Client: The site on this type II toxin-antitoxin system RelE/ParE family toxin mixes greasy side chains with many acidic ones along its helices. How can a nanobody cover the first kind while accommodating the second?

Target: MPAPRILPAAYEDILNIADYRIREVGPNSAETITNRLLDTSDLLEETPLIGPLHHDPALQSMGYRKLLCGHYVCIYRIVDDIPIVYRVFHESQNYTADFLWEM

Starting nanobody: EVQVVESGGGLVQPGGSLRLSCAASGFKSSNVEAIYGWYRQAPGNQHERVAIIMLDGITKYPDSVKGRFTISRDNAKNTGYLQMNSLKSEDTAVYYCATLYVTGRRFGYLYWGQGTQVTVSS

Here is the predicted structure of the unmutated complex.
Amino acid sequence: MPAPRILPAAYEDILNIADYRIREVGPNSAETITNRLLDTSDLLEETPLIGPLHHDPALQSMGYRKLLCGHYVCIYRIVDDIPIVYRVFHESQNYTADFLWEM
Amino acid sequence: EVQVVESGGGLVQPGGSLRLSCAASGFKSSNVEAIYGWYRQAPGNQHERVAIIMLDGITKYPDSVKGRFTISRDNAKNTGYLQMNSLKSEDTAVYYCATLYVTGRRFGYLYWGQGTQVTVSS
Repeated sequence: MPAPRILPAAYEDILNIADYRIREVGPNSAETITNRLLDTSDLLEETPLIGPLHHDPALQSMGYRKLLCGHYVCIYRIVDDIPIVYRVFHESQNYTADFLWEM
Repeated sequence: EVQVVESGGGLVQPGGSLRLSCAASGFKSSNVEAIYGWYRQAPGNQHERVAIIMLDGITKYPDSVKGRFTISRDNAKNTGYLQMNSLKSEDTAVYYCATLYVTGRRFGYLYWGQGTQVTVSS
């Protein structure tokens, strides 16, 4: 299985999470969570279906899956055998409406 | 071991210019691509992101520095740059480079440097 791709928007999400952690806790916290998110995404190479289909019917019908990492969720799907990470949200966000809106 | 080193800071008068560099080394492979972000912290303040350049080359700046700071990179040299023009006393801070390196595989980790001091004083 090809290695996962992280889209520019998902990288921006990860960096915004890092920015929040830098401000509220410090650079070491940002490094830890950012690298954990990236390590979790790497699981998709060997186990692309590890994240269940998203519970939201619209996202599910489009093939989107969620992969949890602590309090964060990576939204991804398989396109031409490549796991593609579209966005990374905090689990407390009401992200489903925002993600569908940006489509 | 991967390391990120900032350089180019110093003392400059208001209105002056400085160019900061963010050099990365210790990668197991060559020709990596990177997102570079520049942050600054003055004593008693939180860190503030002042520039970012994404993998696709899109740049973003907060209003406090827009038009004065320009981020760039040279992926062949594993180096990011921050050109700072029209410097003001409120730009005085330690400037840090955060780098997220991506190879042709999934090994993209975030790295931080030790920082370089910029002092704008008459």

Consultant: Every structure and binding outcome here is predicted rather than measured. Numbering is sequential along each chain, not an antibody scheme. Initially, the binder's CDR loops cover target Tyr11, Leu15 and Leu38, with CDR3 reaching Asp39, Asp42 and Glu45. Its framework lies against target Ile22 and Pro27.

Client: In the first trial, binder Leu100 and Val102 start against target Tyr11, and binder Arg106 pairs with target Asp42. Should I expect L100V+V102F+R106Y to leave binding intact, or change it?

Consultant: Expect a change for the worse. No reliable pose emerges to explain why, and the start remains the working design.

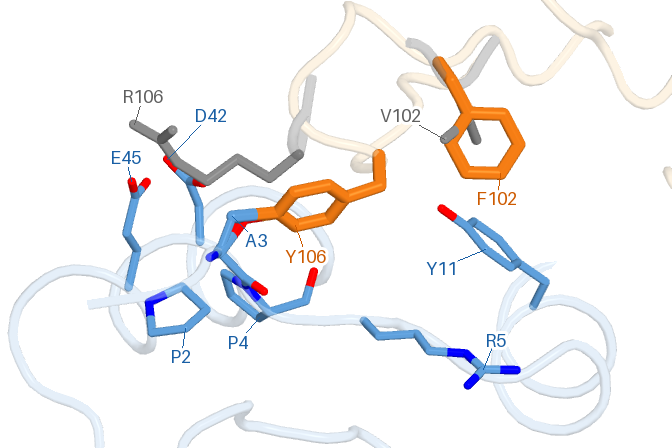
R106Y and V102F near target Tyr11, Asp42 and Glu45, with old side chains gray, new ones orange and target residues blue. In every panel, a dashed line is a polar contact in that particular model; some don't hold up in repeat predictions, and the text doesn't count them.

Client: Binder Asp56 grazes target Pro8, and Tyr109 hydrogen-bonds to target Asp39. Would binding be better or worse after D56F+Y109W?

Consultant: Worse, by prediction. The binder's placement is uncertain, so neither mutation can be singled out.

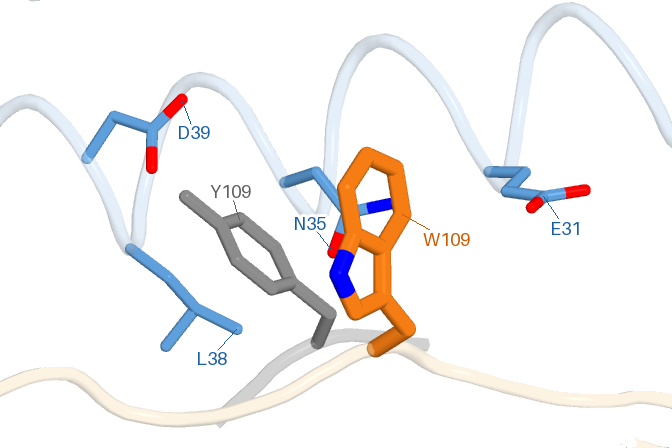
Y109W near target Asn35 and Asp39.

Client: R106P+Y109F replaces the partners of target Asp42 and Asp39. Does it bind less or more avidly than the working design?

Consultant: About equally, as modelled, so it is not kept. Pro106 has no lasting contact, while Phe109 retains target Asn35. Both acid contacts seem dispensable here.

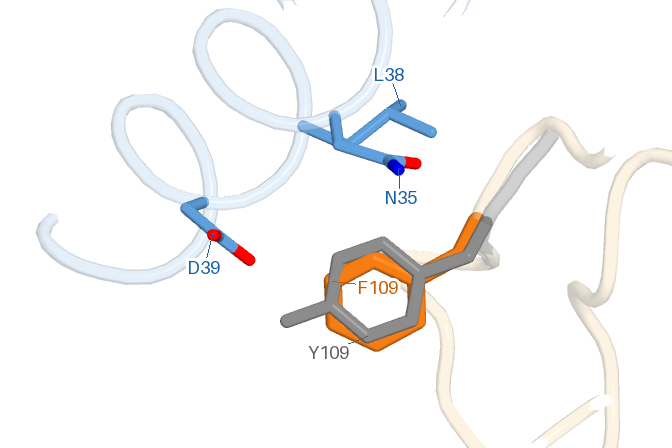
Y109F near target Asn35 and Asp39.

Client: Binder Arg105, Tyr109 and Leu110 meet target Glu45, Asp39 and Thr34, respectively. Pick the word for R105G+Y109R+L110Y: stronger or weaker?

Consultant: Much stronger in prediction, and it becomes the working design. Tyr110 spreads across target Ala18, Glu31 and Thr34, Arg109 forms a salt bridge with target Asp39, and Gly105 gives up its predecessor's bridge. Broader packing and the new charge pair may both contribute.

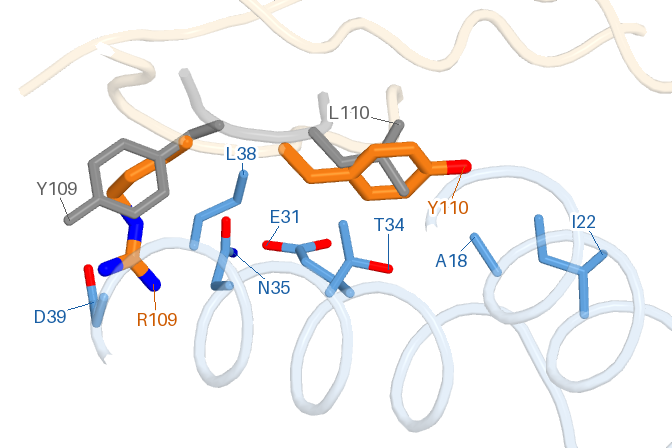
L110Y and Y109R near target Ala18, Glu31, Thr34 and Asp39.

Client: Binder Phe107 rests on target Ile6, Tyr11 and Leu38. Is the interaction likely to be reinforced by changing it along with Tyr110, in F107Y+Y110L?

Consultant: No, it is predicted to be badly undermined. Tyr107 hydrogen-bonds to the target's Ile6 backbone but leaves Leu38, and Leu110 loses target Ala18 and Glu31. Lost packing probably outweighs the added bond.

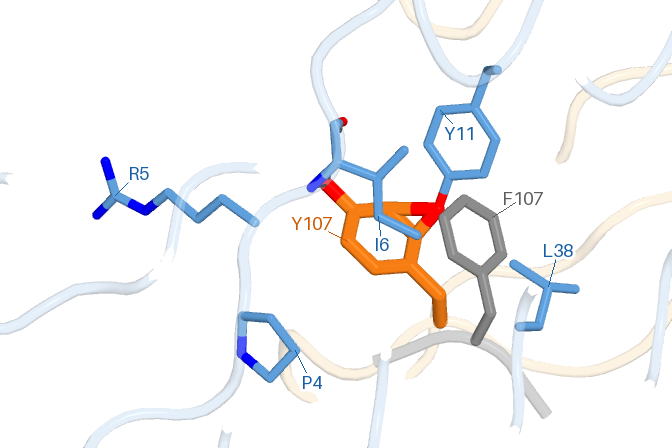
F107Y near target Ile6, Tyr11 and Leu38.

Client: Binder Leu55 touches target Tyr11, while Arg106 and Arg109 now pair with target Glu45 and Asp39. Would you call L55M+R106H+R109Q a stronger or weaker binder?

Consultant: Neither; computed binding is comparable, and the working design stays. Met55 keeps target Tyr11, and Gln109 hydrogen-bonds to target Asn35. Both salt bridges go, suggesting neither is essential.

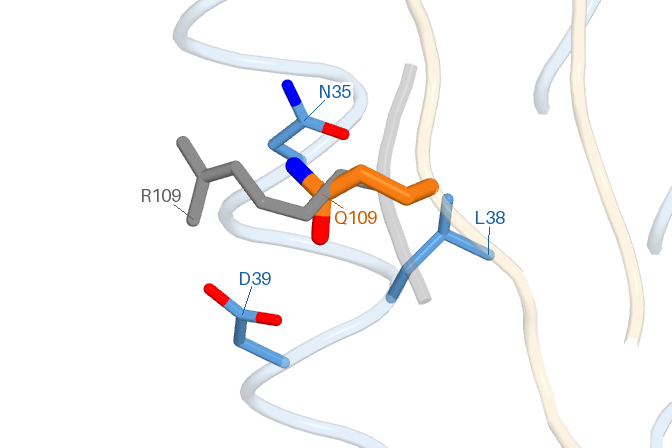
R109Q near target Asn35 and Asp39.

Client: Binder Leu100 contacts target Leu38, Arg106 pairs with target Glu45, and Tyr111 skims target Glu31. Would L100A+R106G+Y111E leave binding intact?

Consultant: It is expected to be far worse, with no dependable pose. Possibly alanine leaves a gap, or glutamate is repelled by the acidic surface.

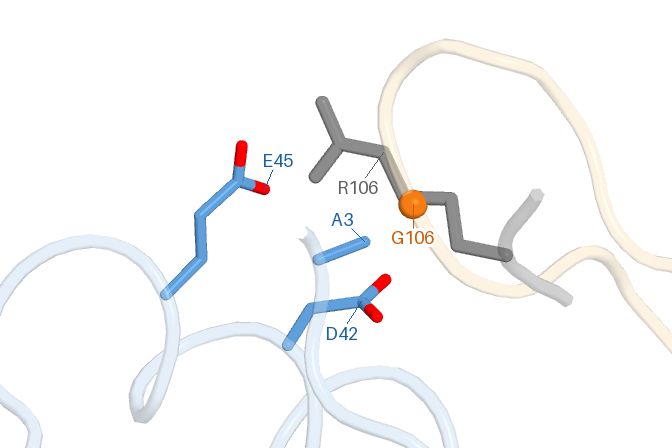
R106G near target Asp42 and Glu45.

Client: Binder Met54 sits on target Leu15, Phe107 on the target's Tyr11 patch, and Tyr110 around target Thr34. Better or worse after M54Y+F107Y+Y110N?

Consultant: Far worse, the prediction says, and the new contacts cannot be trusted. Making packing residues more polar may raise the cost of burying them.

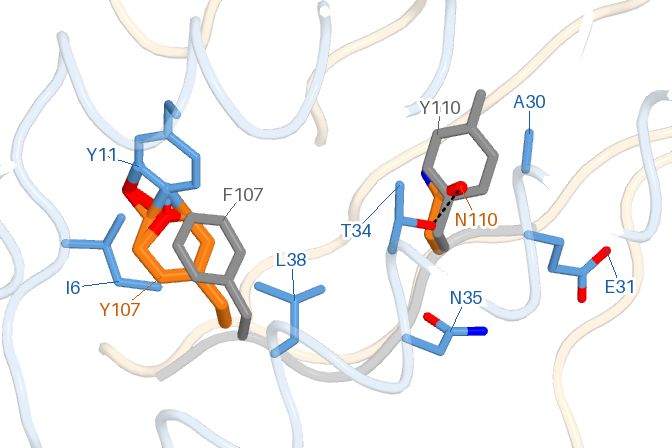
Y110N and F107Y near target Tyr11, Thr34 and Leu38.

Client: F107M+Y110Q replaces those same two packing rings. Less or more avid binding?

Consultant: Much less avid, as computed. Met107 keeps the phenylalanine's partners, whereas Gln110 hydrogen-bonds to target Thr34 but loses Ala18 and Glu31. That points tentatively to the missing ring at 110.

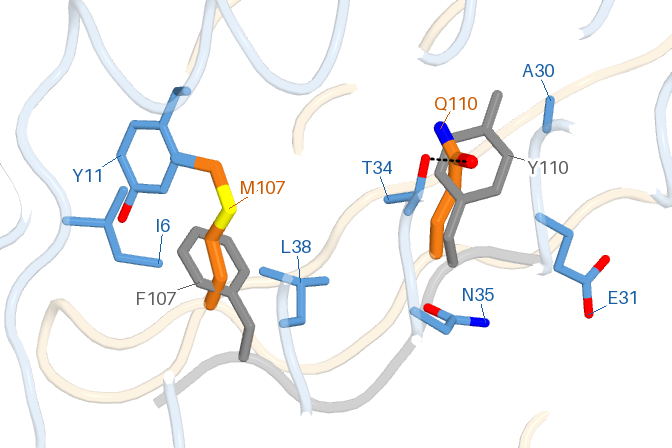
Y110Q and F107M near target Ile6, Tyr11 and Thr34.

Client: L55F+R106Q+Y111A alters contacts with target Tyr11, Glu45 and, marginally, Glu31. Stronger or weaker?

Consultant: Weaker, in prediction. Phe55 still meets target Tyr11, but Gln106 loses the salt bridge, and binder Phe107 and Arg109 shed some packing. These losses may add up.

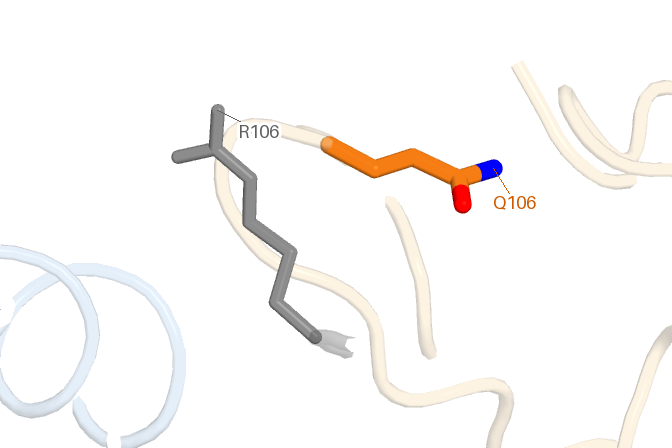
R106Q, with the old binder laid onto the new pose and no target residue close enough to draw.

Client: Binder Arg109 pairs with target Asp39, Tyr110 covers target Glu31 and Thr34, and Tyr111 hardly reaches the target. Is R109L+Y110D+Y111I likely to reinforce binding?

Consultant: No, expect it to be severely undermined. The pose is unresolved, but removing a positive charge and adding a negative one plausibly suits this acidic helix poorly.

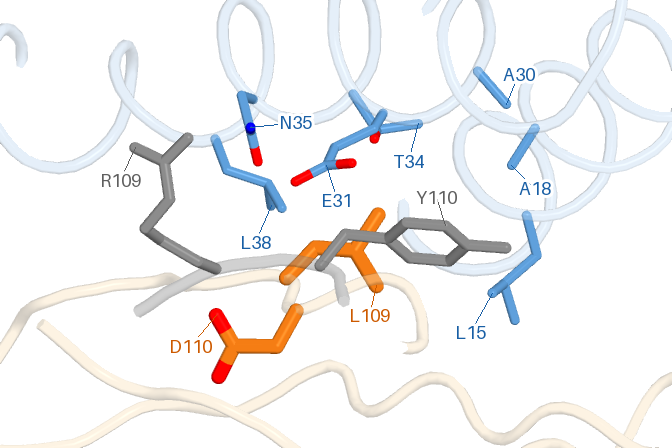
Y110D and R109L near target Glu31, Thr34 and Asn35.

Client: Binder Ile52 and Gly105 brush target Leu15 and Pro4, while Leu100 leans on target Leu38. Would I52Y+L100S+G105S make a stronger or weaker binder?

Consultant: Far weaker, as modelled. Tyr52 gains a hydrogen bond to target Glu12, but Ser100 and Phe107 lose target Leu38, and Ile35 and Met54 lose target Leu15. The hydrophobic center appears to loosen.

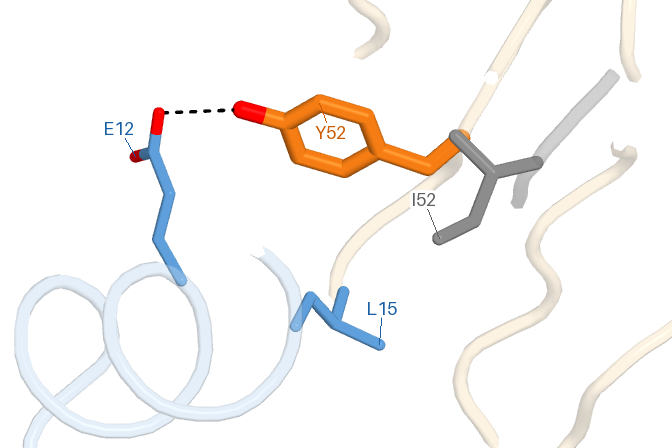
I52Y near target Glu12 and Leu15.

Client: Binder Ile35 touches target Leu15. Changing it with those same residues at 100 and 105 gives I35H+L100I+G105E. Should binding stay intact or change?

Consultant: It is predicted to stay intact, without displacing the working design. His35 keeps target Leu15, Ile100 meets target Tyr11 and Leu15, and Glu105 finds no steady partner. Isoleucine probably supplies the same greasy bulk as leucine.

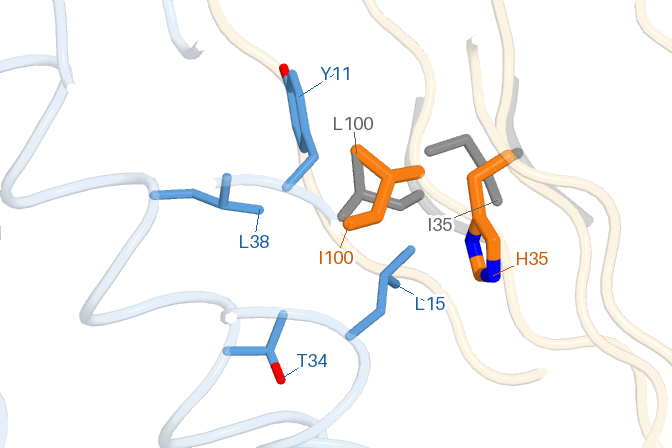
L100I and I35H near target Tyr11, Leu15 and Leu38.

Client: Binder Arg106 pairs with target Glu45, and Tyr110 spans target Ala18, Glu31 and Thr34. Better or worse after R106K+Y110L?

Consultant: Much worse, by prediction. Lys106 preserves the salt bridge, while Leu110 again loses target Ala18 and Glu31. The ring's removal is the likelier cause, and new salt bridges elsewhere do not compensate.

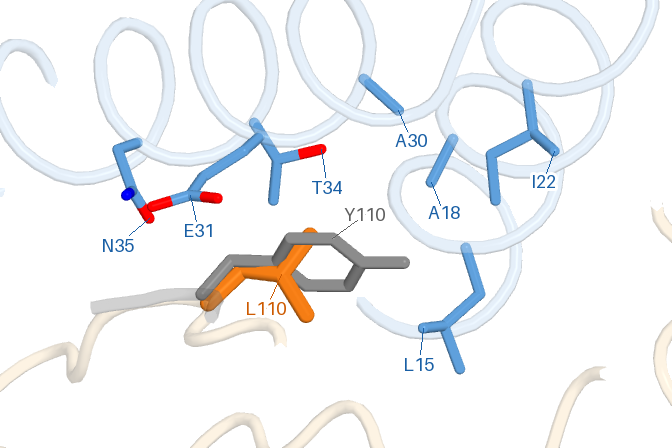
Y110L near target Ala18, Glu31 and Thr34.

Client: L55I+L100V+Y110F changes that tyrosine and the leucines touching target Tyr11 and Leu38. Does it bind less or more avidly?

Consultant: Far less avidly, as computed. Phe110 lies against target Leu15, Ala18 and Thr34, but Ile55 and Val100 largely lose contact. I suspect the leucine replacements, though this trial cannot separate the mutations.

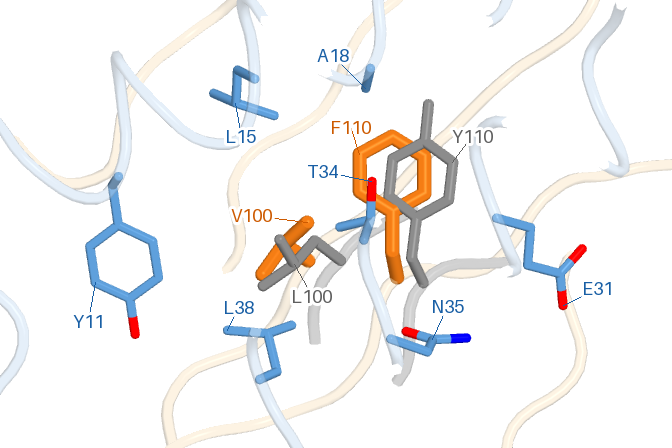
Y110F and L100V near target Leu15, Ala18 and Thr34.

Client: Binder Phe107 still covers target Ile6, Tyr11 and Leu38, and Tyr110 the patch around target Thr34. Which word fits F107R+Y110F: stronger or weaker?

Consultant: Stronger, in prediction, and both mutations carry forward. Arg107 trades hydrophobic packing for a salt bridge with target Asp42. Phe110 keeps the tyrosine's contacts, suggesting that the ring matters more than its hydroxyl.

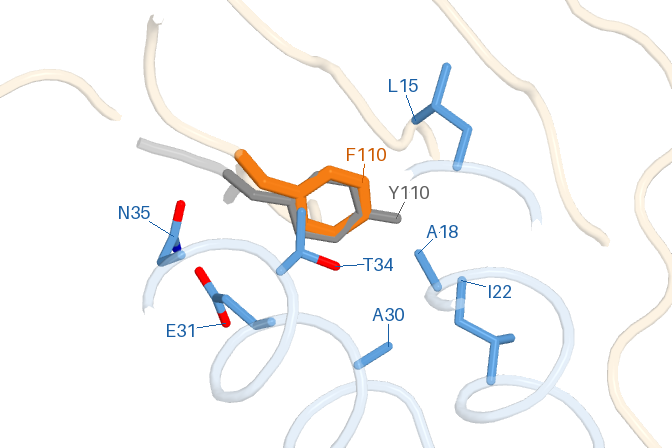
Y110F near target Ala18, Glu31 and Thr34.

Client: Binder Leu100 now touches target Tyr11 and Leu38, while Gly105 and Tyr111 make little or no contact. Is L100F+G105A+Y111F likely to reinforce the interaction?

Consultant: No, modelled binding drops sharply. Phe100 keeps the same partners, but Arg107 loses its bridge to target Asp42. Extra bulk might shift the loop, though the contacts explain this only partly.

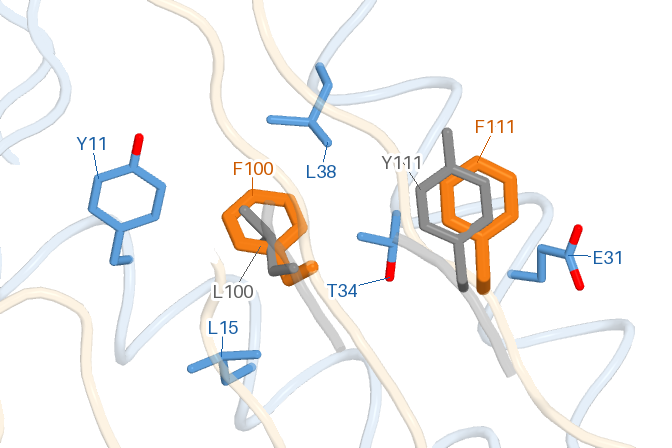
L100F and Y111F near target Tyr11, Glu31 and Leu38.

Client: Binder Arg106 now rests on target Ala3, and Gly108 grazes target Tyr11 and Leu38. Would R106Y+G108A be stronger or weaker?

Consultant: Neither; expect comparable binding, so the working design stands. Ala108 settles against target Leu38 while Tyr106 has no stable contact, perhaps an even trade.

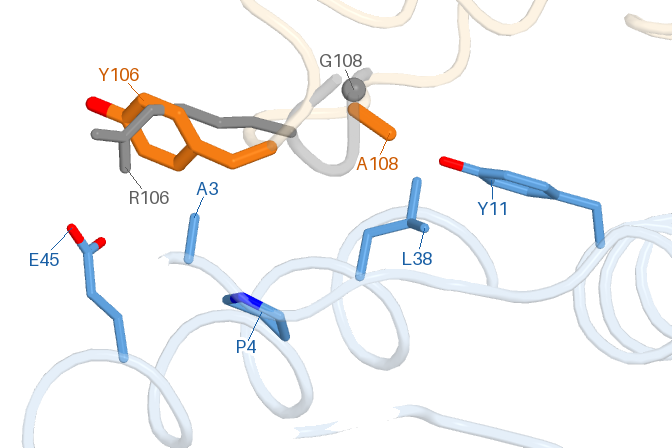
R106Y and G108A near target Ala3, Leu38 and Glu45.

Client: Binder Tyr101 has no steady partner, Val102 touches target Tyr11, and Arg106 target Ala3. Should Y101I+V102I+R106Y leave binding intact, or change it?

Consultant: Change it for the better, as predicted, and all three are kept. Tyr106 lies on target Ala3, Pro4 and Glu45, hydrogen-bonding to that glutamate, which binder Arg107 now also pairs with. Ile102 retains target Tyr11, and Ile101 stays out of contact. Since earlier trials containing R106Y bring no gain, the isoleucines may help position the loop.

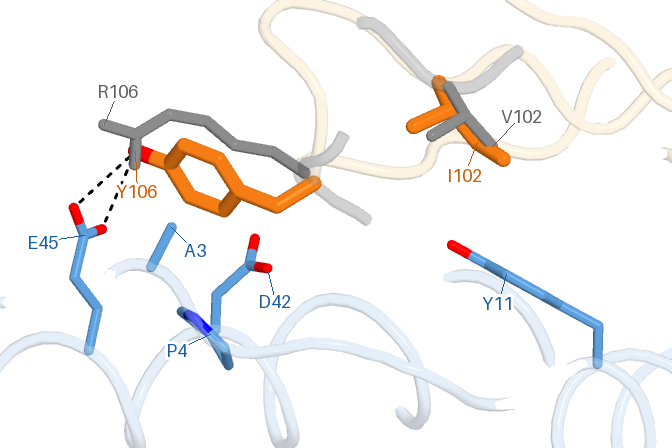
R106Y and V102I near target Ala3, Pro4, Tyr11 and Glu45.

Client: Which design comes out best overall?

Consultant: That one, with far better predicted binding than the start and a confidently modelled interface. It carries Y101I+V102I+R105G+R106Y+F107R+Y109R+L110F.

Its sequence: EVQVVESGGGLVQPGGSLRLSCAASGFKSSNVEAIYGWYRQAPGNQHERVAIIMLDGITKYPDSVKGRFTISRDNAKNTGYLQMNSLKSEDTAVYYCATLIITGGYRGRFYWGQGTQVTVSS

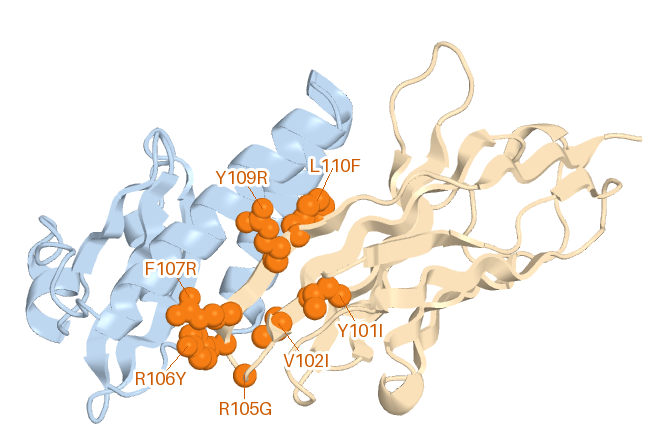
The whole final complex, with the target pale blue, the binder pale orange and side chains that differ from the start as orange spheres.

Client: So what does this target want from a binder?

Consultant: The predictions favor a hydrophobic center with polar partners for the acids beside it, although every trial combines mutations, so individual roles are inferred. Binder position 110 prefers an aromatic ring against target Glu31 and Thr34, with its backbone bonded to target Asn35. Position 100 suits leucine or isoleucine at the target's Tyr11, Leu15 and Leu38 patch, supported by binder Ile35, Met54, Leu55 and Ile102. Framework Tyr39, His47 and Trp112 cover target Ile22 but are untested.

At the acidic edge, the favored combination has binder Arg107 pairing with target Asp42 and Glu45, and Tyr106 alongside. The predictions argue against leucine or small polar residues at 110, against smaller or aromatic residues at 100, and against sacrificing central packing for a hydrogen bond. Binder Tyr111 is also best left alone: it scarcely meets the target, yet every variant replacing it is predicted to bind worse.